An aspartate sits on a strand of the endoribonuclease YbeY from Clostridia, at a site that mixes acidic and hydrophobic side chains. The binder is a nanobody, varied here by substitutions to the best design so far, called the template. All structures and outcomes are predictions, and none comes from an experiment.

Target sequence: MEIYIENIQDKIEVTPNLEKIINDAVKTSMEIEEFDIQSEVSILLVDDEKIREINNEHRHIDKATDVLSFPVVDMHEGEILSNEGDFDLDEDLLLLGDIIISLETAKSQAAEYGHSFEREIAFLTTHGVFHLLGYDHMEKEEEEKMLGKQELVLRKLGLVRNEK

Starting nanobody: EVQLVESGGGLVQAGGSLRLSCAASGSLSSVLLMRWYRQAPGKQRELVASIYISGRTRYVDSVKGRFTISRDNAENTLYLQMNSLKPEDTAVYYCWDIEFAGEAGNYWGQGTQVTVSS

Backbone model:
């Protein structure tokens, strides 16, 4: 498993602990899905200005304005949909795609909901990974399944929701 | 409204070179991630190369060392330099920008045909 984290913003400090949380969220998500293929994921950490530029009027992002995911592999709920012939593995790695996270939005959302910043980042990372694996939240049944798996990841990381 | 327009394709002999261009119409400010895809007859569209705002590039193995993706930020233009072309590279080539990718409807243009003869 190869995880590339590129920090493209300077508004929020990116600590080694934050990078560890992102890595752990990706790895735990892949483990829960039992996805055995050696894979690569790119994660781009941006500010609100940059993600807003990506998320212009031609893009309709309902719940995930704080995170965007761009699959490379055609997937459905952890299963590859038979397109692999022309997606050559780079050094025996399957390129899953890219995840874009706004750290500013993540921080403001954590404060609004009473969560730690770390919990919010883990959630957004996990959300992005399950989207790359072909989970979709446009249909109710898929959304419930995806959210259930996301909560399991957060529980395994020790990052549970605080209710007040 | 933004459109992506591909050009530079053509007929070339194996071992030859082509340079593809992709120009954005309108005001496109995001350069975070751009890609080239290709679609051969009877196949699905597939990734060829990516370029990130940091300058990092990624290639599929079949084109690695032969193709170079690049971007001219001043002209808002994406390029694909294709060297040592093979008949297997025959396809319609499409550019892709992250600005268009989050929608159910894709904003794929007509693409540019590349045909490599023996």
């Amino acid at each position: 498993m190869e995880i590339y984290i590129e920090n493209i913003q300077d508004k929020i400090e990116v600590t080694p602990n934050l990078e560890k949380i992102i890595n752990d969220a990706v790895k735990t998500s892949m483990e829960i899905e039992e996805f055995d293929i050696q894979s690569e994921v790119s994660i781009l950490l941006v500010d609100d200005e940059k993600i807003r530029e990506i998320n212009n009027e031609h893009r309709h992002i309902d719940k995930a304005t704080d995170v965007l995911s761009f699959p490379v592999v055609d997937m459905h709920e952890g299963e590859i949909l038979s397109n692999e012939g022309d997606f050559d593995l780079d050094e025996d790695l399957l390129l899953l795609g890219d995840i874009i996270i706004s750290l500013e939005t993540a921080k403001s959302q954590a404060a609004e909901y009473g969560h730690s910043f770390e919990r919010e980042i883990a959630f957004l990372t996990t959300h992005g990974v399950f989207h790359l694996l072909g989970y979709d939240h446009m249909e109710k049944e898929e959304e419930e399944k995806m959210l259930g798996k996301q909560e399991l990841v957060l529980r395994k990381l020790g990052l549970v929701r605080n209710e007040k | 409204e933004v459109q992506l327009v591909e050009s530079g394709g053509g007929l070339v002999q194996a071992g030859g070179s082509l340079r593809l261009s992709c120009a954005a119409s309108g005001s496109l400010s995001s350069v975070l991630l751009m890609r080239w895809y290709r679609q051969a007859p009877g196949k699905q569209r597939e990734l060829v190369a990516s370029i990130y705002i940091s300058g990092r590039t990624r290639y599929v193995d079949s084109v690695k060392g032969r193709f170079t993706i690049s971007r001219d930020n001043a002209e808002n233009t994406l390029y694909l330099q294709m060297n040592s072309l093979k008949p297997e590279d025959t396809a319609v080539y499409y550019c892709w920008d992250i600005e268009f990718a989050g929608e159910a409807g894709n904003y794929w243009g007509q693409g540019t045909q590349v045909t490599v003869s023996s």

Numbering runs sequentially along each chain, without an antibody scheme. At the start, that aspartate, target D98, forms a salt bridge with the binder's R35 and a hydrogen bond with its Y52.

What does L33I+E103G do, given that L33 in CDR1 lies against target D98 and E103 in CDR3 against target H60?

The predicted effect is positive, and this variant becomes the template. I33 still meets D98, while G103 has no lasting contact. Binder Y52 and R56 lose interactions, including the Y52 hydrogen bond, so the contacts do not explain the gain.

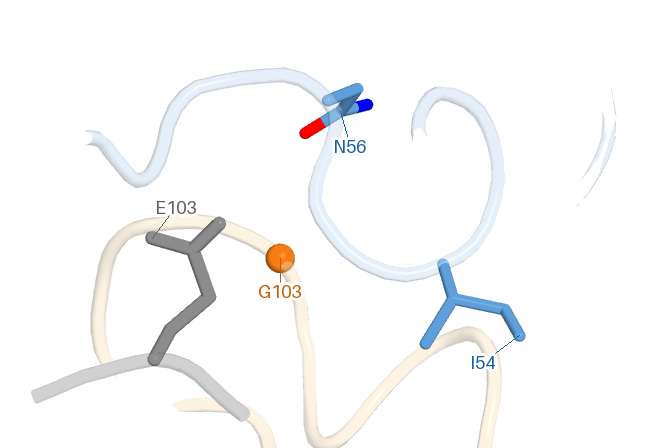
E103G near target I54 and N56, with the old binder overlaid on the new pose, the old residue gray, the new orange and the target blue. Dashes in these pictures mark polar contacts in a single prediction; the discussion ignores those that don't recur across predictions.

How does S29A+V31I fare in CDR1, where S29 grazes target K50 and E53 and V31 has no steady partner?

It underperforms in silico and is dropped. A29 touches target H60 and makes a backbone hydrogen bond with it, while I31 stays free. The binder adopts a different pose, which may cost more than the new contact offers.

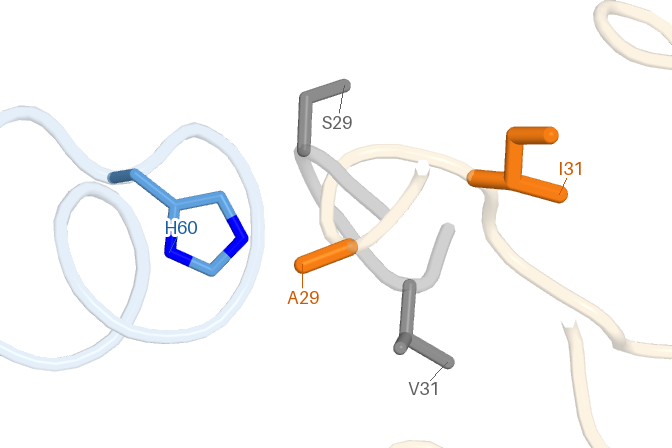
S29A+V31I with target H60, the old binder overlaid on the new pose.

What about Y59N+I98W, when Y59 is off the interface and I98 in CDR3 rests on target F70, D98 and I100?

Predicted binding is greatly reduced, and no reliable pose emerges. Tryptophan may be too bulky for the space isoleucine fills, though losing Y59 could also unsettle the nanobody itself.

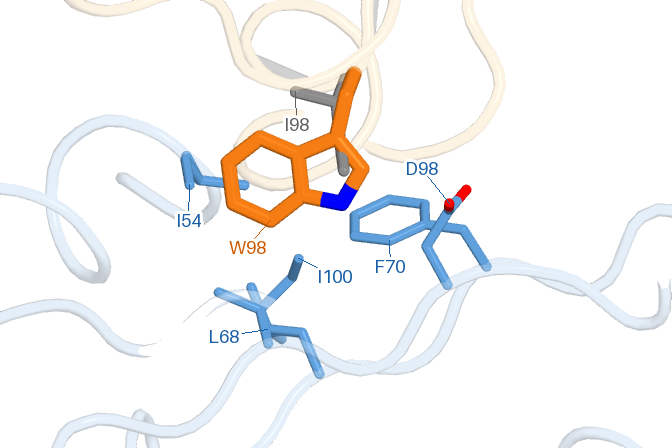
I98W overlaid on the earlier pose, among target I54, F70, D98 and I100.

Y52 in CDR2 touches target S42, and G102 in CDR3 brushes target H58 and F70. What follows from Y52E+G102H?

The pair is predicted to impair binding. E52 hydrogen-bonds to S42 but brings its negative charge close to target E6, a likely source of repulsion. H102 finds no stable partner, and binder A101 leaves F70. Contacts gained elsewhere apparently do not compensate.

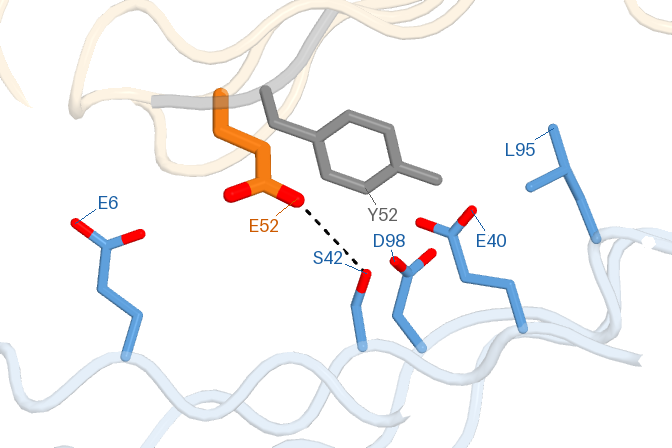
Y52E beside target E6, E40, S42 and D98.

What happens with S30N+G105D, where S30 in CDR1 only skims target K50 and G105 in CDR3 makes no regular contact?

This variant is predicted to boost binding and is carried forward. N30 makes a backbone hydrogen bond with K50, while D105 stays unengaged. Binder Y52 now hydrogen-bonds to target S42 and D98 and meets L44. Better seating of CDR1 and CDR2 may be the reason, though neither substitution can be credited alone.

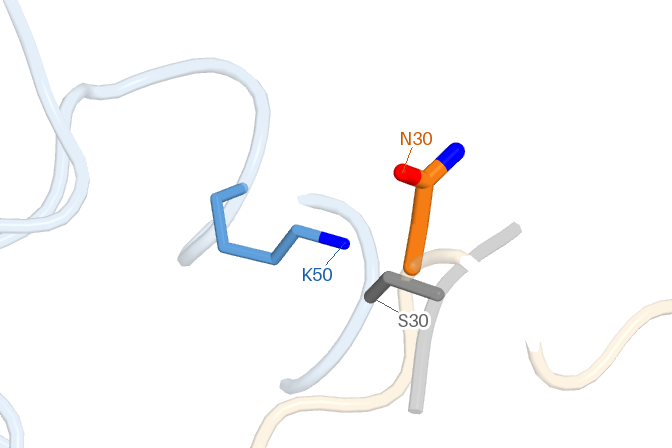
S30N next to target K50.

I33 now touches target L44 and D98, and Y52 bonds to target S42 and D98. How does I33M+Y52K compare?

It underperforms badly in silico, with no dependable pose. Lysine might seem suited to an acidic surface, but it probably cannot replace a ring that lies on L44 while presenting a hydroxyl. The more flexible methionine may contribute too.

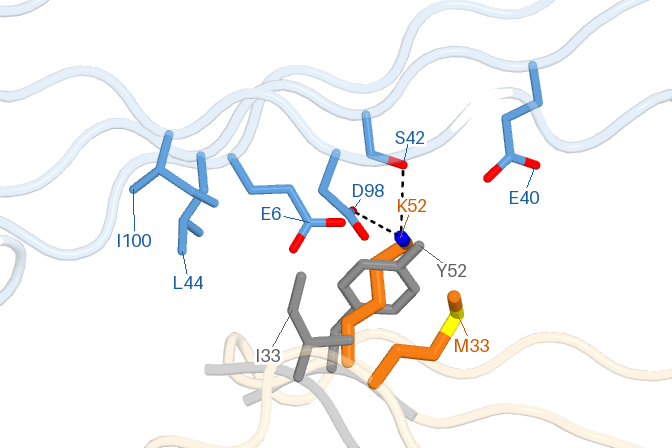
I33M+Y52K with target S42, L44, D98 and I100.

What comes of L32V+Y59F, with L32 in CDR1 nestled among target I8, L44, K50, I54 and I100, and Y59 unengaged?

Predicted binding is reduced. V32 keeps I8, L44 and K50 but no longer reaches I54 or I100, and F59 makes no steady contact. Valine, one carbon smaller, probably underfills this largely hydrophobic patch.

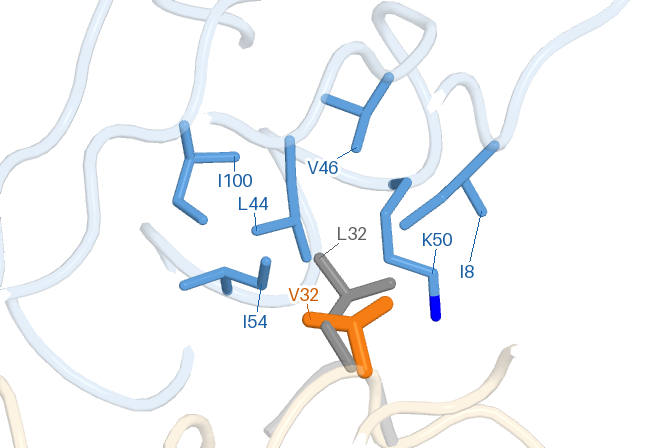
L32V among target I8, L44, K50, I54 and I100.

R35 in CDR1 pairs with target D98 and bonds to the backbone of target F70, while I53 in CDR2 grazes target I8. What does R35F+I53W bring?

The predicted effect is strongly negative, and the binder cannot be placed with confidence. Phenylalanine can make neither of arginine's polar interactions, which may leave D98 covered without a countercharge. The bulk of W53 could add to the cost.

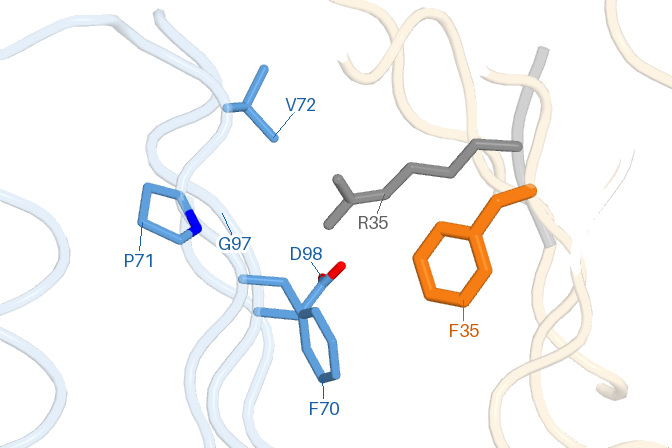
R35F near target F70, V72 and D98.

And L32S+R58Q, where L32 occupies the hydrophobic patch and R58 in CDR2 forms a salt bridge with target E40 and leans on target L95?

It is predicted to diminish binding sharply, leaving no trustworthy pose. Serine is small and polar and glutamine is uncharged, so the variant plausibly gives up both hydrophobic burial and an ion pair.

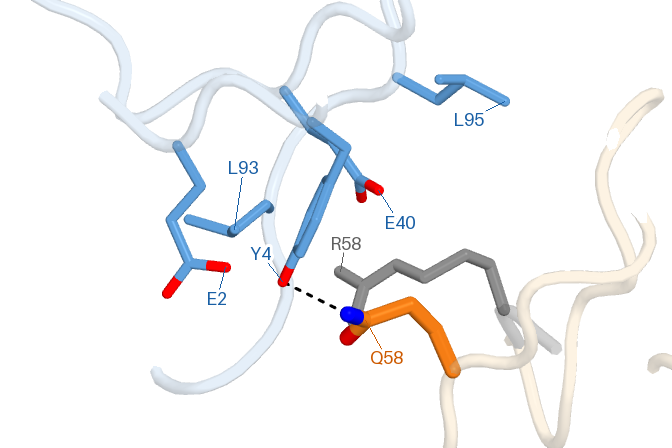
R58Q with target Y4, E40, L93 and L95.

What is the effect of Y52R+G103D, given that Y52 spans target S42, L44 and D98, and G103 lightly touches target H58 and R59?

Predicted binding is much reduced, and the pose is uncertain. Arginine offers a complementary charge, but probably not the shape that tyrosine supplies. The aspartate could also restrict CDR3.

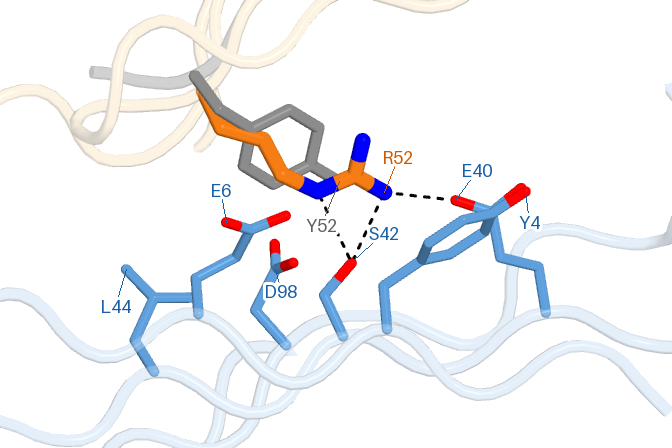
Y52R amid target Y4, E6, S42, L44 and D98.

How does N30K+Y52R behave, replacing the same tyrosine along with N30, which has a backbone hydrogen bond to target K50?

It too is predicted to impair binding severely, without a credible pose. Lysine near K50 could be repelled, but a similar result with two different partners points toward Y52R as a shared cause.

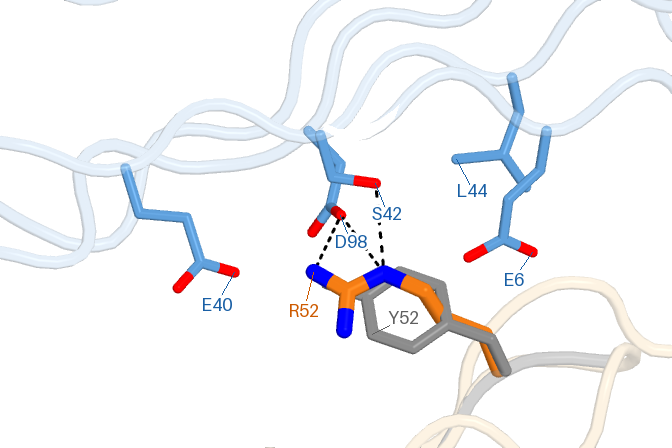
Y52R with target E6, E40, S42, L44 and D98.

What if Y52D+G102Y replaces both the tyrosine on target S42, L44 and D98 and a glycine whose backbone bonds to target H58?

The predicted effect is heavily negative, and no pose is reliable enough to give contacts. D52 would face acidic neighbors, while a large ring at 102 may disturb the way CDR3 approaches the target.

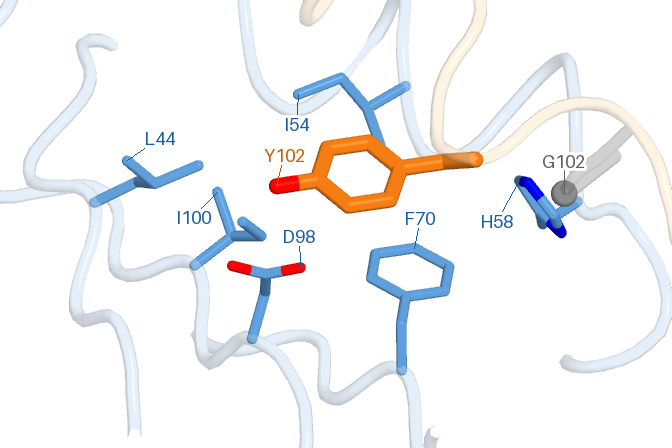
G102Y near target I54, H58, F70 and I100.

Where does L32A+D105E lead, with L32 in its patch around target L44 and I100, and D105 lacking a partner?

It greatly underperforms the template in silico. A32 only brushes target I8 and L44, E105 remains free, and the pose shifts. Together with the valine and serine variants, this suggests that position 32 needs leucine's nonpolar volume.

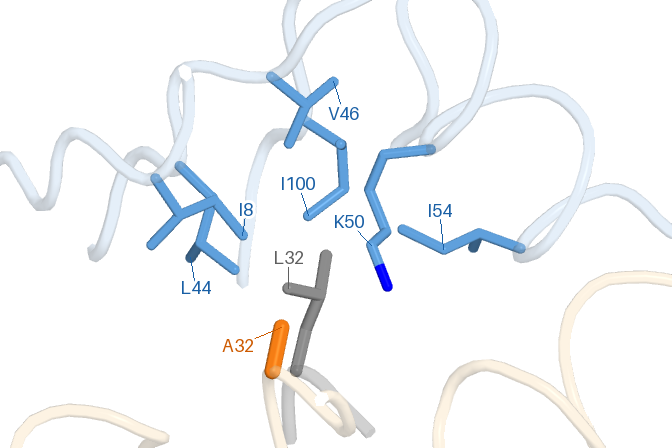
L32A among target I8, L44, I54 and I100.

S54 in CDR2 hydrogen-bonds to target E6, and N106 in CDR3 has no consistent contact. What does S54T+N106D change?

It is predicted to improve binding and becomes the template. T54 keeps the hydrogen bond and also rests against E6, while D106 stays off the interface. Binder Y52 loses its bond to target S42, and binder W96 its contact with target F70. Threonine's extra methyl may give a closer fit, although N106D could share the credit.

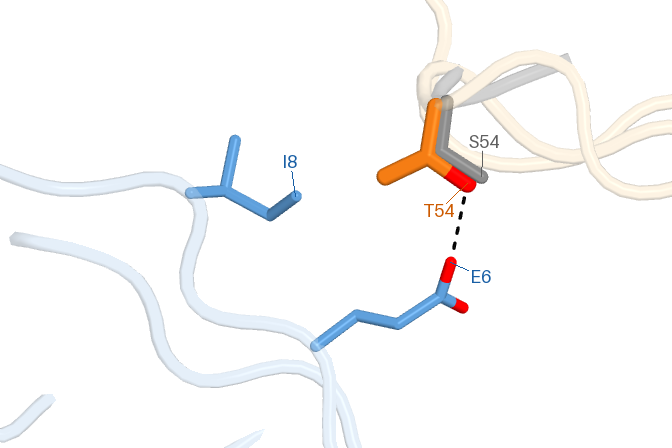
S54T beside target E6 and I8.

What about Y52N+F100T, when Y52 lies on target S42 and L44 and bonds to D98, and F100 in CDR3 just reaches target E57?

Predicted binding is sharply reduced. N52 bonds to target E6 instead, and T100 has no steady partner. Binder R56 and R58 lose hydrogen bonds as other contacts form. A small amide seems unable to cover the strand surface as tyrosine does.

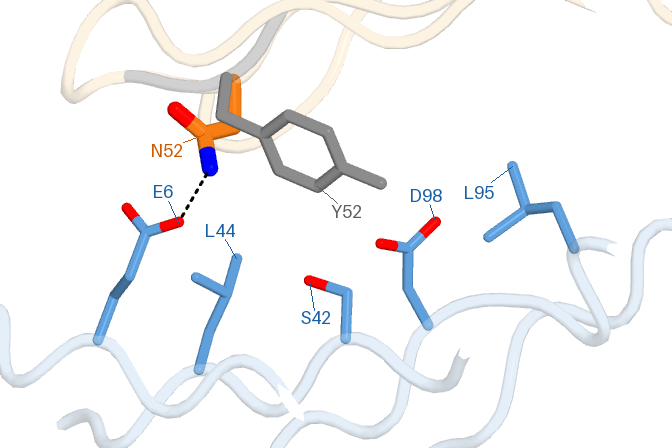
Y52N with target E6, S42, L44 and D98.

In CDR3, I98 sits against target F70 and I100, while A101 touches F70 and makes a backbone bond with target H58. How does I98R+A101S do?

It is predicted to diminish binding greatly, and the binder's placement is unresolved. Both substitutions put polar groups against a hydrophobic surface, and burying arginine's charge is likely to be costly.

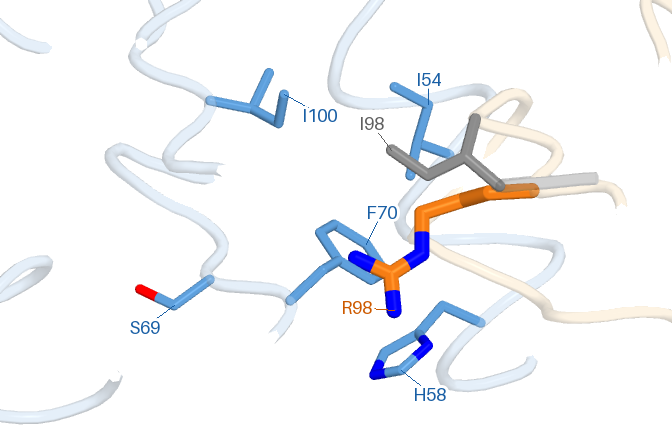
I98R overlaid on the earlier pose, near target I54, H58, F70 and I100.

What results from T54I+G103K, with T54 bonded to target E6 and G103 skimming target H58?

The predicted effect is strongly negative. The new isoleucine touches E6 without the hydrogen bond, and K103 only grazes target E57 and H58. Binder V60 and D61 lose interactions with target E91, and binder E99 loses its salt bridge to target K50. The missing hydroxyl is a plausible cause, though the lysine may also matter.

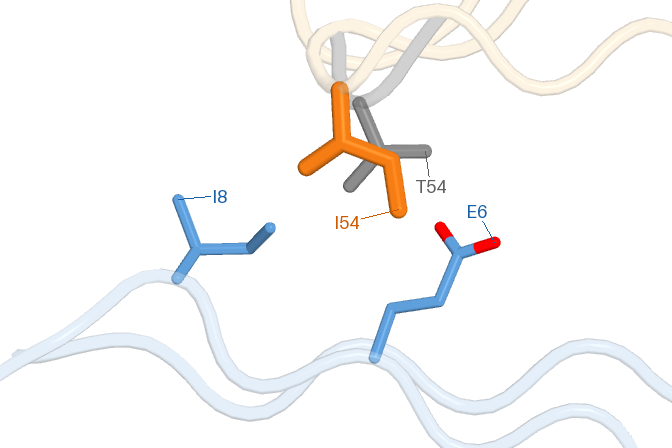
T54I beside target E6 and I8.

R35 pairs with target D98, while R58 pairs with target E40, bonds to the L93 backbone and touches L95. How does R35I+R58N fare?

It underperforms by a wide margin in silico, with no convincing pose. Neither replacement carries a charge, so the loss of both salt bridges is the likely reason.

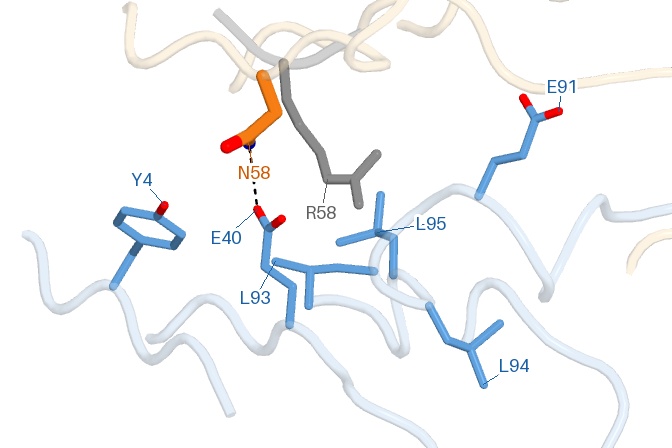
R58N near target E40, L93 and L95.

Which design comes out best overall?

It carries S30N+L33I+S54T+E103G+G105D+N106D. Its predicted binding is much improved over the start, and its interface is modelled with confidence.

Final sequence: EVQLVESGGGLVQAGGSLRLSCAASGSLSNVLIMRWYRQAPGKQRELVASIYITGRTRYVDSVKGRFTISRDNAENTLYLQMNSLKPEDTAVYYCWDIEFAGGADDYWGQGTQVTVSS

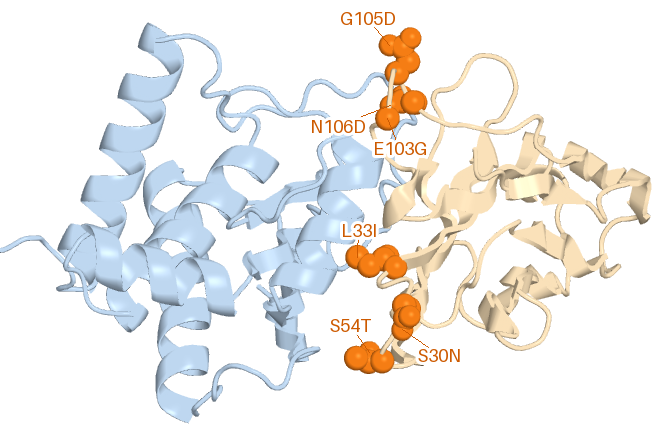
The final complex, with the target pale blue, the binder pale orange and side chains that differ from the start as orange spheres.

What does this target want from a binder?

The predictions favor well-fitted hydrophobic side chains flanked by partners for the target's acids, although paired substitutions make each assignment an inference. Leucine at binder position 32 fills the patch formed by target I8, L44, I54 and I100, and isoleucine at 98 covers target F70 and I100. Tyrosine at 52 combines ring contact with a hydrogen bond to target D98. Arginines at 35 and 58 pair with target D98 and E40, supported by the unvaried R56. A small hydroxyl side chain at 54, threonine in the best design, suits target E6, and N30 adds a backbone bond with target K50.

The predictions disfavor shrinking position 32, placing bulk or charge at 98, removing the arginines at 35 and 58, or losing the hydroxyl at 54. They also disfavor every replacement tried for Y52, even the positive ones that this acidic surface might seem to invite.